# Mutating a nanobody against a bacterial DNA polymerase subunit beta

The problem this site posed was how to cover a greasy patch with charged groups all around it. The target, a bacterial DNA polymerase subunit beta (possibly just one domain of it), offered a largely helical surface where aromatic and aliphatic side chains sat among acids and bases. A binder had to bury the former while accommodating the latter.

Target sequence: MSRTFRDLSEEEIKKYREALVKREKERKKAVERRFHKAWDLVRKMSKILHEKYHAKEVIVFGSMIDLSCFNEWSDIDIAIVGIPDDLYFKAVAEILSMSEDFDIDIVDVESCSESLKKVIMEKGIRI

Starting nanobody: QVQLVESGGGLVQPGRSLRLSCAASGYSGRIVIMAWYRQAPGKQRELVASIFSDESAYYADSVKGRFTISRDNGKNTVYLQMNSLKPEDTAVYYCNVNFSNYWGQGTQVTVSS

Predicted structure:
Amino acid sequence: MSRTFRDLSEEEIKKYREALVKREKERKKAVERRFHKAWDLVRKMSKILHEKYHAKEVIVFGSMIDLSCFNEWSDIDIAIVGIPDDLYFKAVAEILSMSEDFDIDIVDVESCSESLKKVIMEKGIRI
Amino acid sequence: QVQLVESGGGLVQPGRSLRLSCAASGYSGRIVIMAWYRQAPGKQRELVASIFSDESAYYADSVKGRFTISRDNGKNTVYLQMNSLKPEDTAVYYCNVNFSNYWGQGTQVTVSS
Repeated sequence: MSRTFRDLSEEEIKKYREALVKREKERKKAVERRFHKAWDLVRKMSKILHEKYHAKEVIVFGSMIDLSCFNEWSDIDIAIVGIPDDLYFKAVAEILSMSEDFDIDIVDVESCSESLKKVIMEKGIRI
Repeated sequence: QVQLVESGGGLVQPGRSLRLSCAASGYSGRIVIMAWYRQAPGKQRELVASIFSDESAYYADSVKGRFTISRDNGKNTVYLQMNSLKPEDTAVYYCNVNFSNYWGQGTQVTVSS
């Protein structure tokens, strides 16, 4: 009776499966650490934006609101409301300088598209 | 409106334990993080512990190994088990959701002989 060479032994299949599980576990842990680091950083950013730059609202949106959507490429998405116009670019420059590990996408809610504003206001997390 | 109600504080001797609890109500949207902060007289409010919805936890170095944070996602409730209490742990303890600006009245913990 012929057997196909495509069939791996049960032992080989088990080893391959165990290696894949280990790598996926390590990847998930790294993603979780990045997610936690991102949240700690936005906590610090929000304090600066509110206290130094007088933001009325700071809102986290995008993949940070749901760990299942967050990956090793995910960056920080924040939206702001109510920073005085003459302070806005100074605020952005300071926030961007706070991290080397993340790209930071900063949105002024008062000047963004209506479709993006709706998503931010409906799905975002106020900090 | 968001309400945070902390409880479980008290006056205890060094080496004893306390368990704090906090219920969050009126919060609309996803709660990604629940946390405990504390503020001693004349000091800034500091983060003590935080816990994500997947139950991953972070601790300040000063409490690591002594305090355990936990949460009940079904009730939007966070707990802080505080063991081996020291006089340095004396503070008003506040819970927090999502590192927001919403704060309750806090619960006083006093550790004194």

All structures and binding changes here were computed from a model of each complex, and none was measured. Numbering runs sequentially along each chain, without an antibody numbering scheme.

In the starting model, the binder's V32, I33, F52 and F99 gathered around target W39. Binder R30 paired with target D66, while L47 and N98 rested on target R43 and I125, respectively. Each variant carried one mutation and was compared with the incumbent, the best design up to that point.

## S53I

Variant S53I had far lower predicted affinity than the starting design. The binder's S53, in CDR2, had made no consistent contact with the target, yet with isoleucine there the complex could not be modelled reliably. The contacts did not explain this, though a bulkier side chain may have disturbed the loop.

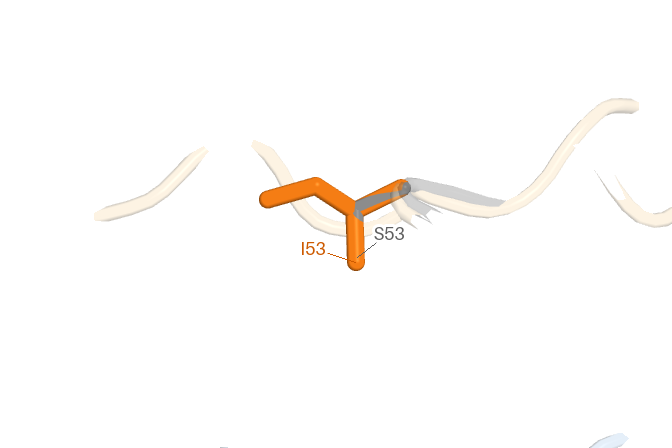
S53I laid onto the earlier design's pose, with the old side chain gray and the new one orange; target residues, blue in these close-ups, are too distant to appear here. The close-ups each come from a single predicted structure, whose polar contacts are dashed; the text follows the consensus of the predictions, so the two can differ.

## F52S

What F52S did to predicted binding was weaken it sharply. The phenylalanine in CDR2 had lain against target F35, H36 and W39, and the serine variant found no dependable binding mode. A small hydroxyl side chain was probably a poor cover for those rings.

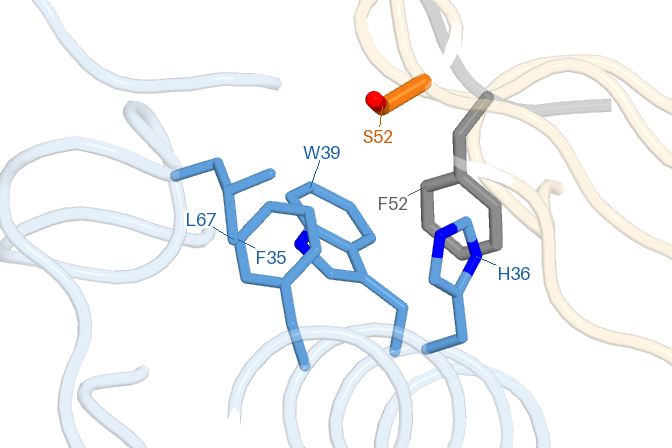
F52S with target F35, H36, W39 and L67.

## D54S

Basically, D54S pushed predicted binding downward. The CDR2 aspartate had sat near target E32, acid beside acid. Serine replaced that pairing with a hydrogen bond, and binder V32 picked up target I125. Both changes looked favorable, so the contacts left the loss unexplained.

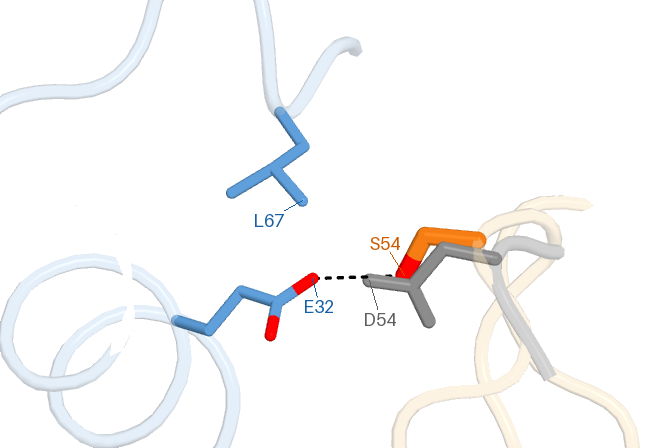
D54S with target E32 and L67.

## I33L

Variant I33L fell far below the incumbent in predicted affinity. The binder's I33, in CDR1, had rested on target W39, and leucine left the docking uncertain. The two residues are isomers, which suggested that this spot depended on shape as well as hydrophobicity.

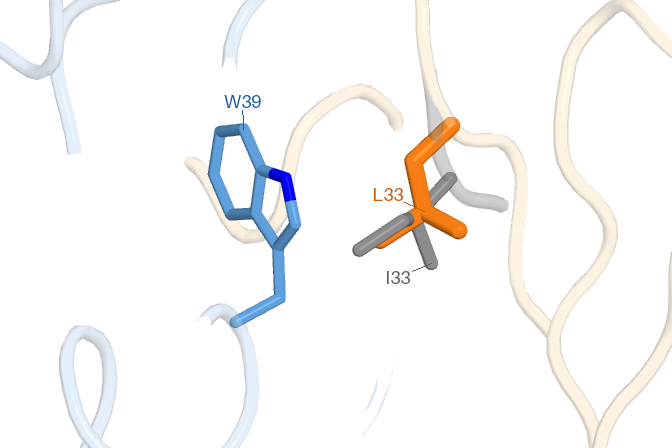
I33L with target W39.

## F52L

F52L weakened predicted binding severely. Leucine kept the position nonpolar, but the phenylalanine's fit against target F35, H36 and W39 gave way to an unreliable model. A greasy side chain alone was apparently not enough.

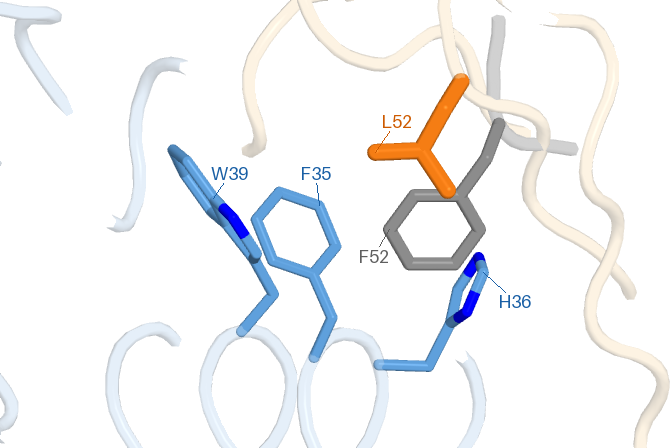
F52L with target F35, H36 and W39.

## Y58E

Y58E pushed predicted binding upward. The CDR2 tyrosine had no lasting partner on the target, whereas glutamate lay against target H36 and hydrogen-bonded to it. Binder S56 gained a hydrogen bond to the same histidine. A carboxylate is a good acceptor for an imidazole NH, so better polar pairing plausibly drove the gain. This variant became the incumbent.

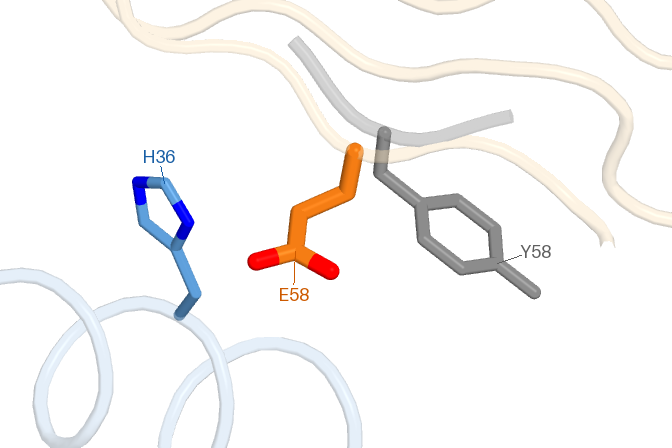
Y58E with target H36.

## V32I

Variant V32I had about the same predicted affinity as the incumbent. At this CDR1 position, valine and isoleucine both nestled against target F35, W39, I65 and I125. The extra carbon seemed to fit without reaching anything new, and valine stayed.

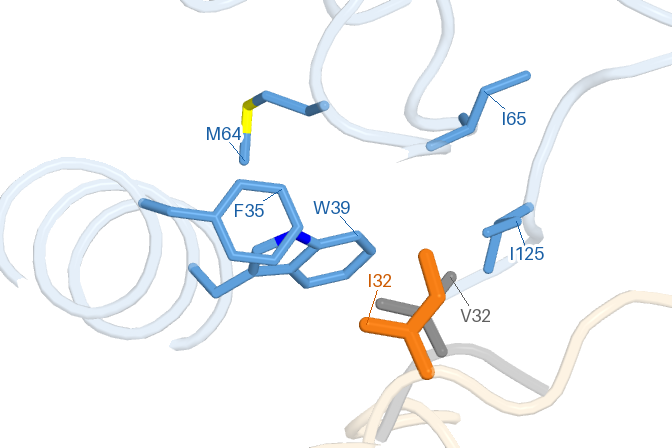
V32I with target F35, W39, M64, I65 and I125.

## R30M

What R30M did to modelled binding was weaken it greatly. The CDR1 arginine had formed a salt bridge with D66 in a target loop. Methionine still touched that aspartate but could not balance its charge, the likely reason for the loss.

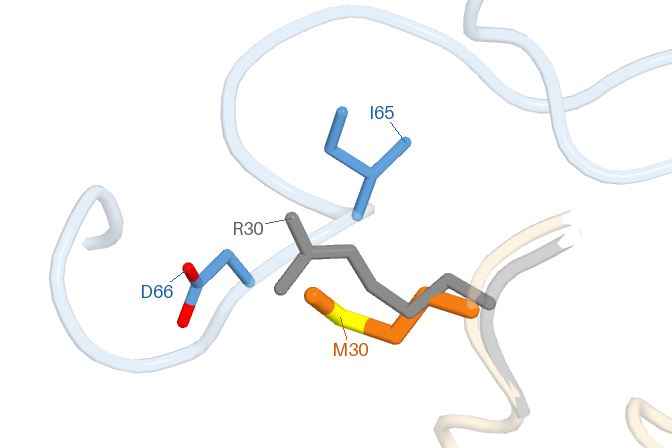
R30M with target I65 and D66.

## D54S on the Y58E background

This time, D54S pushed predicted binding upward. The aspartate had been touching target L67 and sitting close to target E32, and serine again traded the like-charge pairing for a hydrogen bond to E32.

The mutation that had hurt the starting design thus helped once Y58E was present. Perhaps E58 held CDR2 where relief from repulsion could pay off, although the contacts did not establish that. The double mutant became the incumbent.

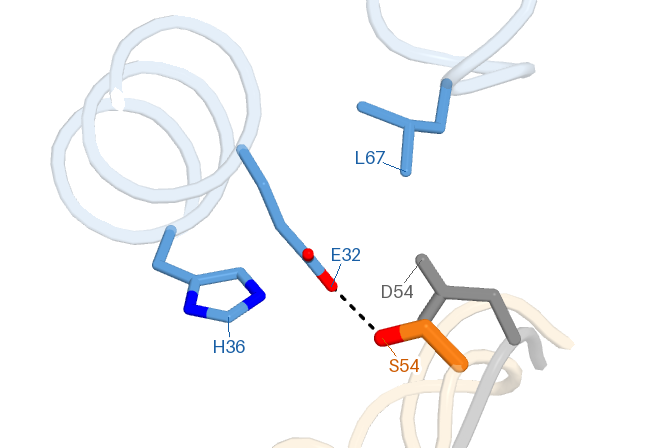
D54S with target E32, H36 and L67.

## S56L

Variant S56L had lower predicted affinity than the incumbent. The CDR2 serine had only grazed target E32 and H36. Leucine pressed against both, but the hydrogen bond from binder S54 to target E32 disappeared. Added bulk may have displaced a useful polar interaction.

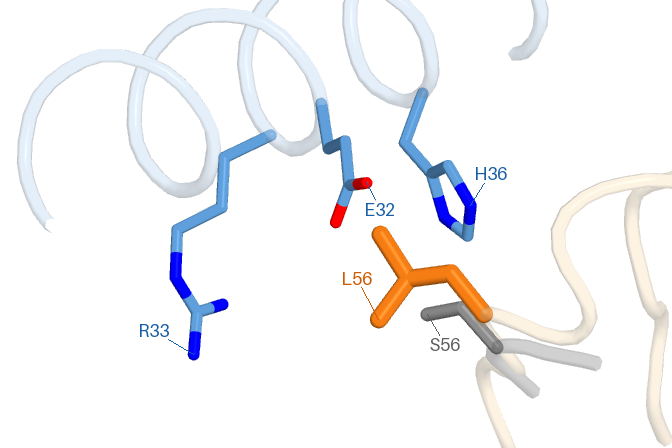
S56L with target E32, R33 and H36.

## F99Q

F99Q cut predicted binding drastically. The CDR3 phenylalanine had lain against target W39 and R43, and with glutamine no trustworthy complex emerged. An aromatic ring can pair with both an indole and an arginine's positive charge, and a flexible amide probably could not stand in for it.

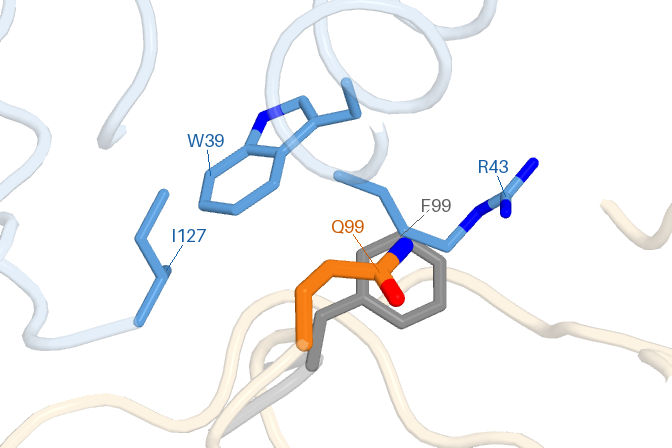
F99Q with target W39, R43 and I127.

## S56R

Basically, S56R pushed predicted binding downward. Arginine turned the serine's light contact with target H36 into a hydrogen bond, but binder S54 again lost its bond to target E32. Leucine and arginine differ greatly in chemistry, so their shared effect pointed to size as the problem.

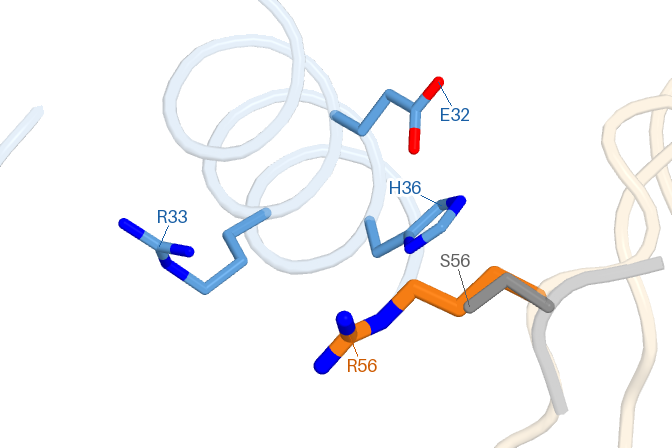
S56R with target E32, R33 and H36.

## F52Q

Variant F52Q had far lower predicted affinity than the incumbent. With glutamine replacing the ring that met target F35, H36 and W39, the model could not place the nanobody with any certainty. As with serine, a polar group seemed ill suited to this aromatic patch.

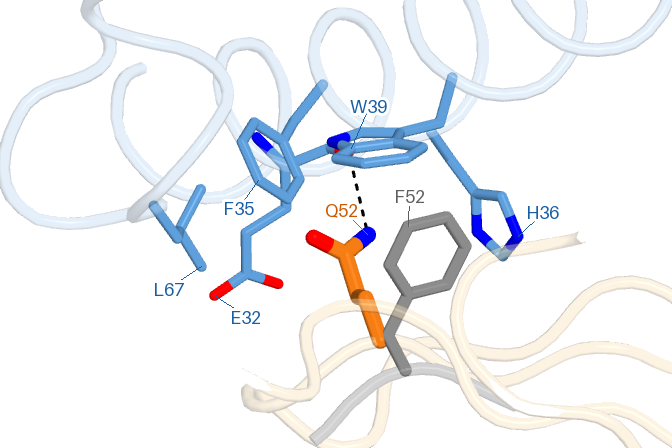
F52Q with target E32, F35, H36, W39 and L67.

## S56G

What S56G did to predicted binding was leave it essentially as it was. Glycine still brushed target H36 and gave up the serine's faint contact with target E32. Removing the side chain cost little where enlarging it had hurt, consistent with a position that mainly needed to stay small. Serine was retained.

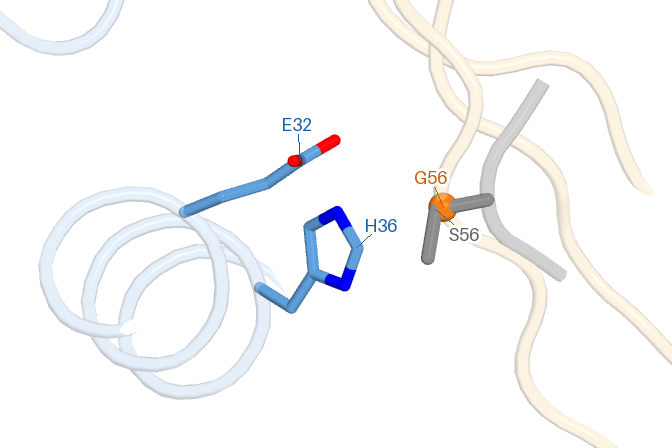
S56G with target E32 and H36.

## F52I

F52I pushed predicted binding upward. Isoleucine kept the contacts with target F35 and H36 but no longer reached W39. Meanwhile, the hydrogen bond to target E32 passed from binder S54 to S53, suggesting that CDR2 had resettled.

An aromatic ring was therefore dispensable here. Isoleucine branches at the beta carbon, close to the backbone, and may have fitted in a way leucine could not. Leucine had been tested before Y58E and D54S, however, so the comparison was imperfect. The triple mutant became the incumbent.

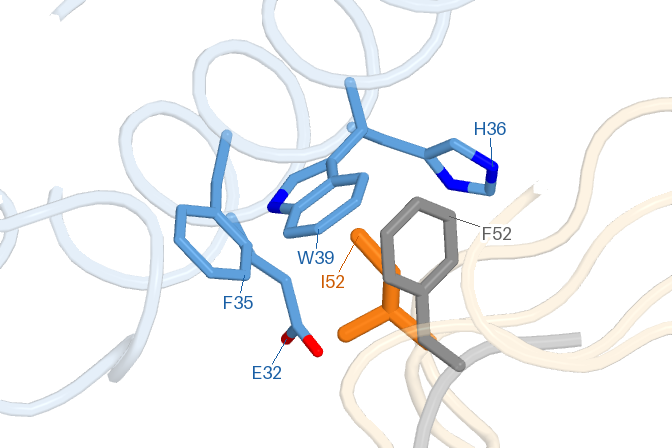
F52I with target E32, F35, H36 and W39.

## S53E

Variant S53E roughly matched the incumbent in predicted affinity. Glutamate gave up the serine's hydrogen bond to target E32 and found no stable partner, and binder S50 lost its bond to target H36. In exchange, binder S54 bonded to E32 again and binder V32 touched target I125. These changes may have cancelled out, and S53 stayed. Since a long side chain was tolerated here, the earlier isoleucine result may have reflected branching, hydrophobicity or the different background.

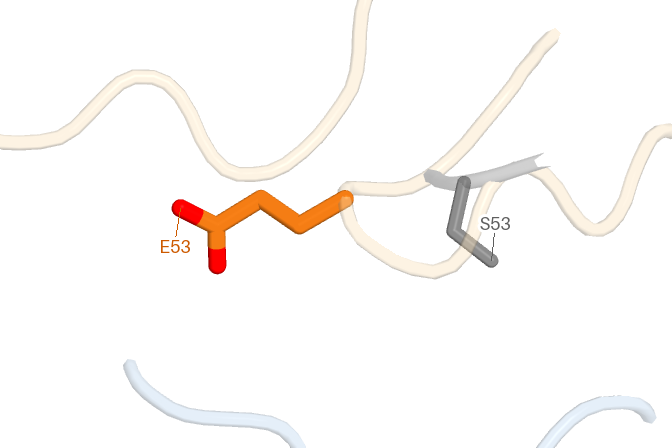
S53E, with the old binder laid onto the new pose and no target residue near enough to be drawn.

## F99L

What F99L did to predicted binding was weaken it sharply. Leucine kept target W39 and R43 as neighbors and also reached V42 and I127, while binder R30 stopped packing against target D66. Touching more residues did not make a better interface. Taken with the glutamine result, this suggested that the flat aromatic ring itself mattered.

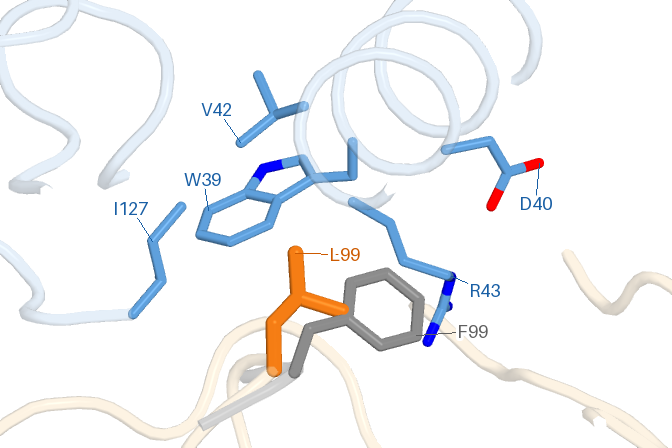
F99L with target W39, D40, V42, R43 and I127.

## I33T

Basically, I33T pushed predicted binding far downward. Threonine still met target W39, but it is smaller and more polar than isoleucine, and binder E55 now sat near the like-charged target E32. Leucine had kept the hydrophobicity and threonine the beta branch, so the position seemed to need both.

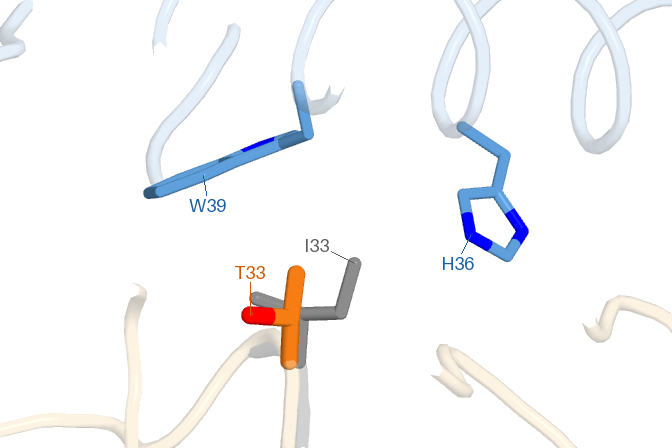
I33T with target H36 and W39.

## I52V

Variant I52V was about level with the incumbent in predicted affinity. Valine covered target F35 and H36 as isoleucine had, and binder E55 gained a salt bridge to target K29 without a clear net benefit. The result supported the idea that a nonpolar, beta-branched residue suited this position. Isoleucine stayed.

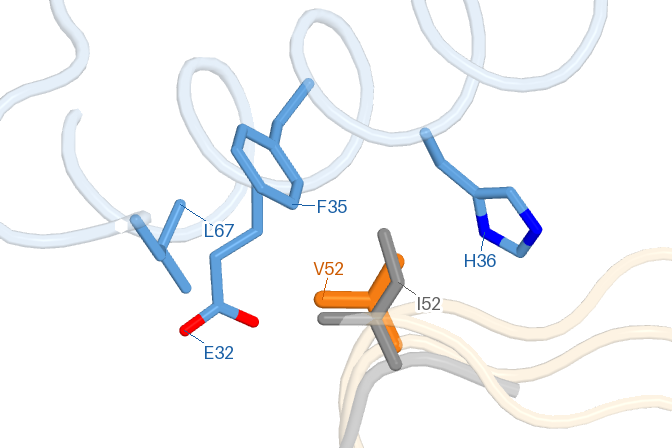
I52V with target E32, F35, H36 and L67.

## The final design

The best design overall carried Y58E, D54S and F52I, all in CDR2. It was predicted to bind far better than the starting nanobody, and its interface was modelled with confidence.

Final sequence: QVQLVESGGGLVQPGRSLRLSCAASGYSGRIVIMAWYRQAPGKQRELVASIISSESAEYADSVKGRFTISRDNGKNTVYLQMNSLKPEDTAVYYCNVNFSNYWGQGTQVTVSS

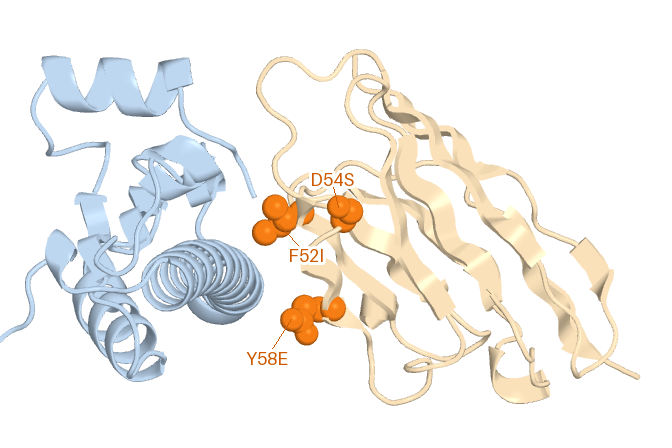
The whole final complex, with the target pale blue, the binder pale orange and the side chains that differ from the start as orange spheres.

## What this target wants from a binder

The predictions favored closely fitted nonpolar side chains over target F35 and W39. On the binder, that meant valine or isoleucine at 32, isoleucine at 33, and phenylalanine at 99, where the ring also met target R43. Position 52 did best with isoleucine or valine against target F35 and H36. Binder L47 and N98 also contacted the target but were never varied.

Around that core, the predictions favored arginine at binder position 30 to pair with target D66, and glutamate at 58 beside target H36. In the final model, binder S50 and S56 hydrogen-bonded to that histidine, and binder S53 to target E32. Position 56 preferred a small residue, and serine at 54 helped only with E58 already in place.

The changes to avoid, according to the predictions, were losing the charge at binder position 30, adding bulk at 56, placing isoleucine at 53, and putting polar residues at 33, 52 or 99. Leucine also fared badly at each of those last three positions, so even a conservative hydrophobic swap needed the right shape.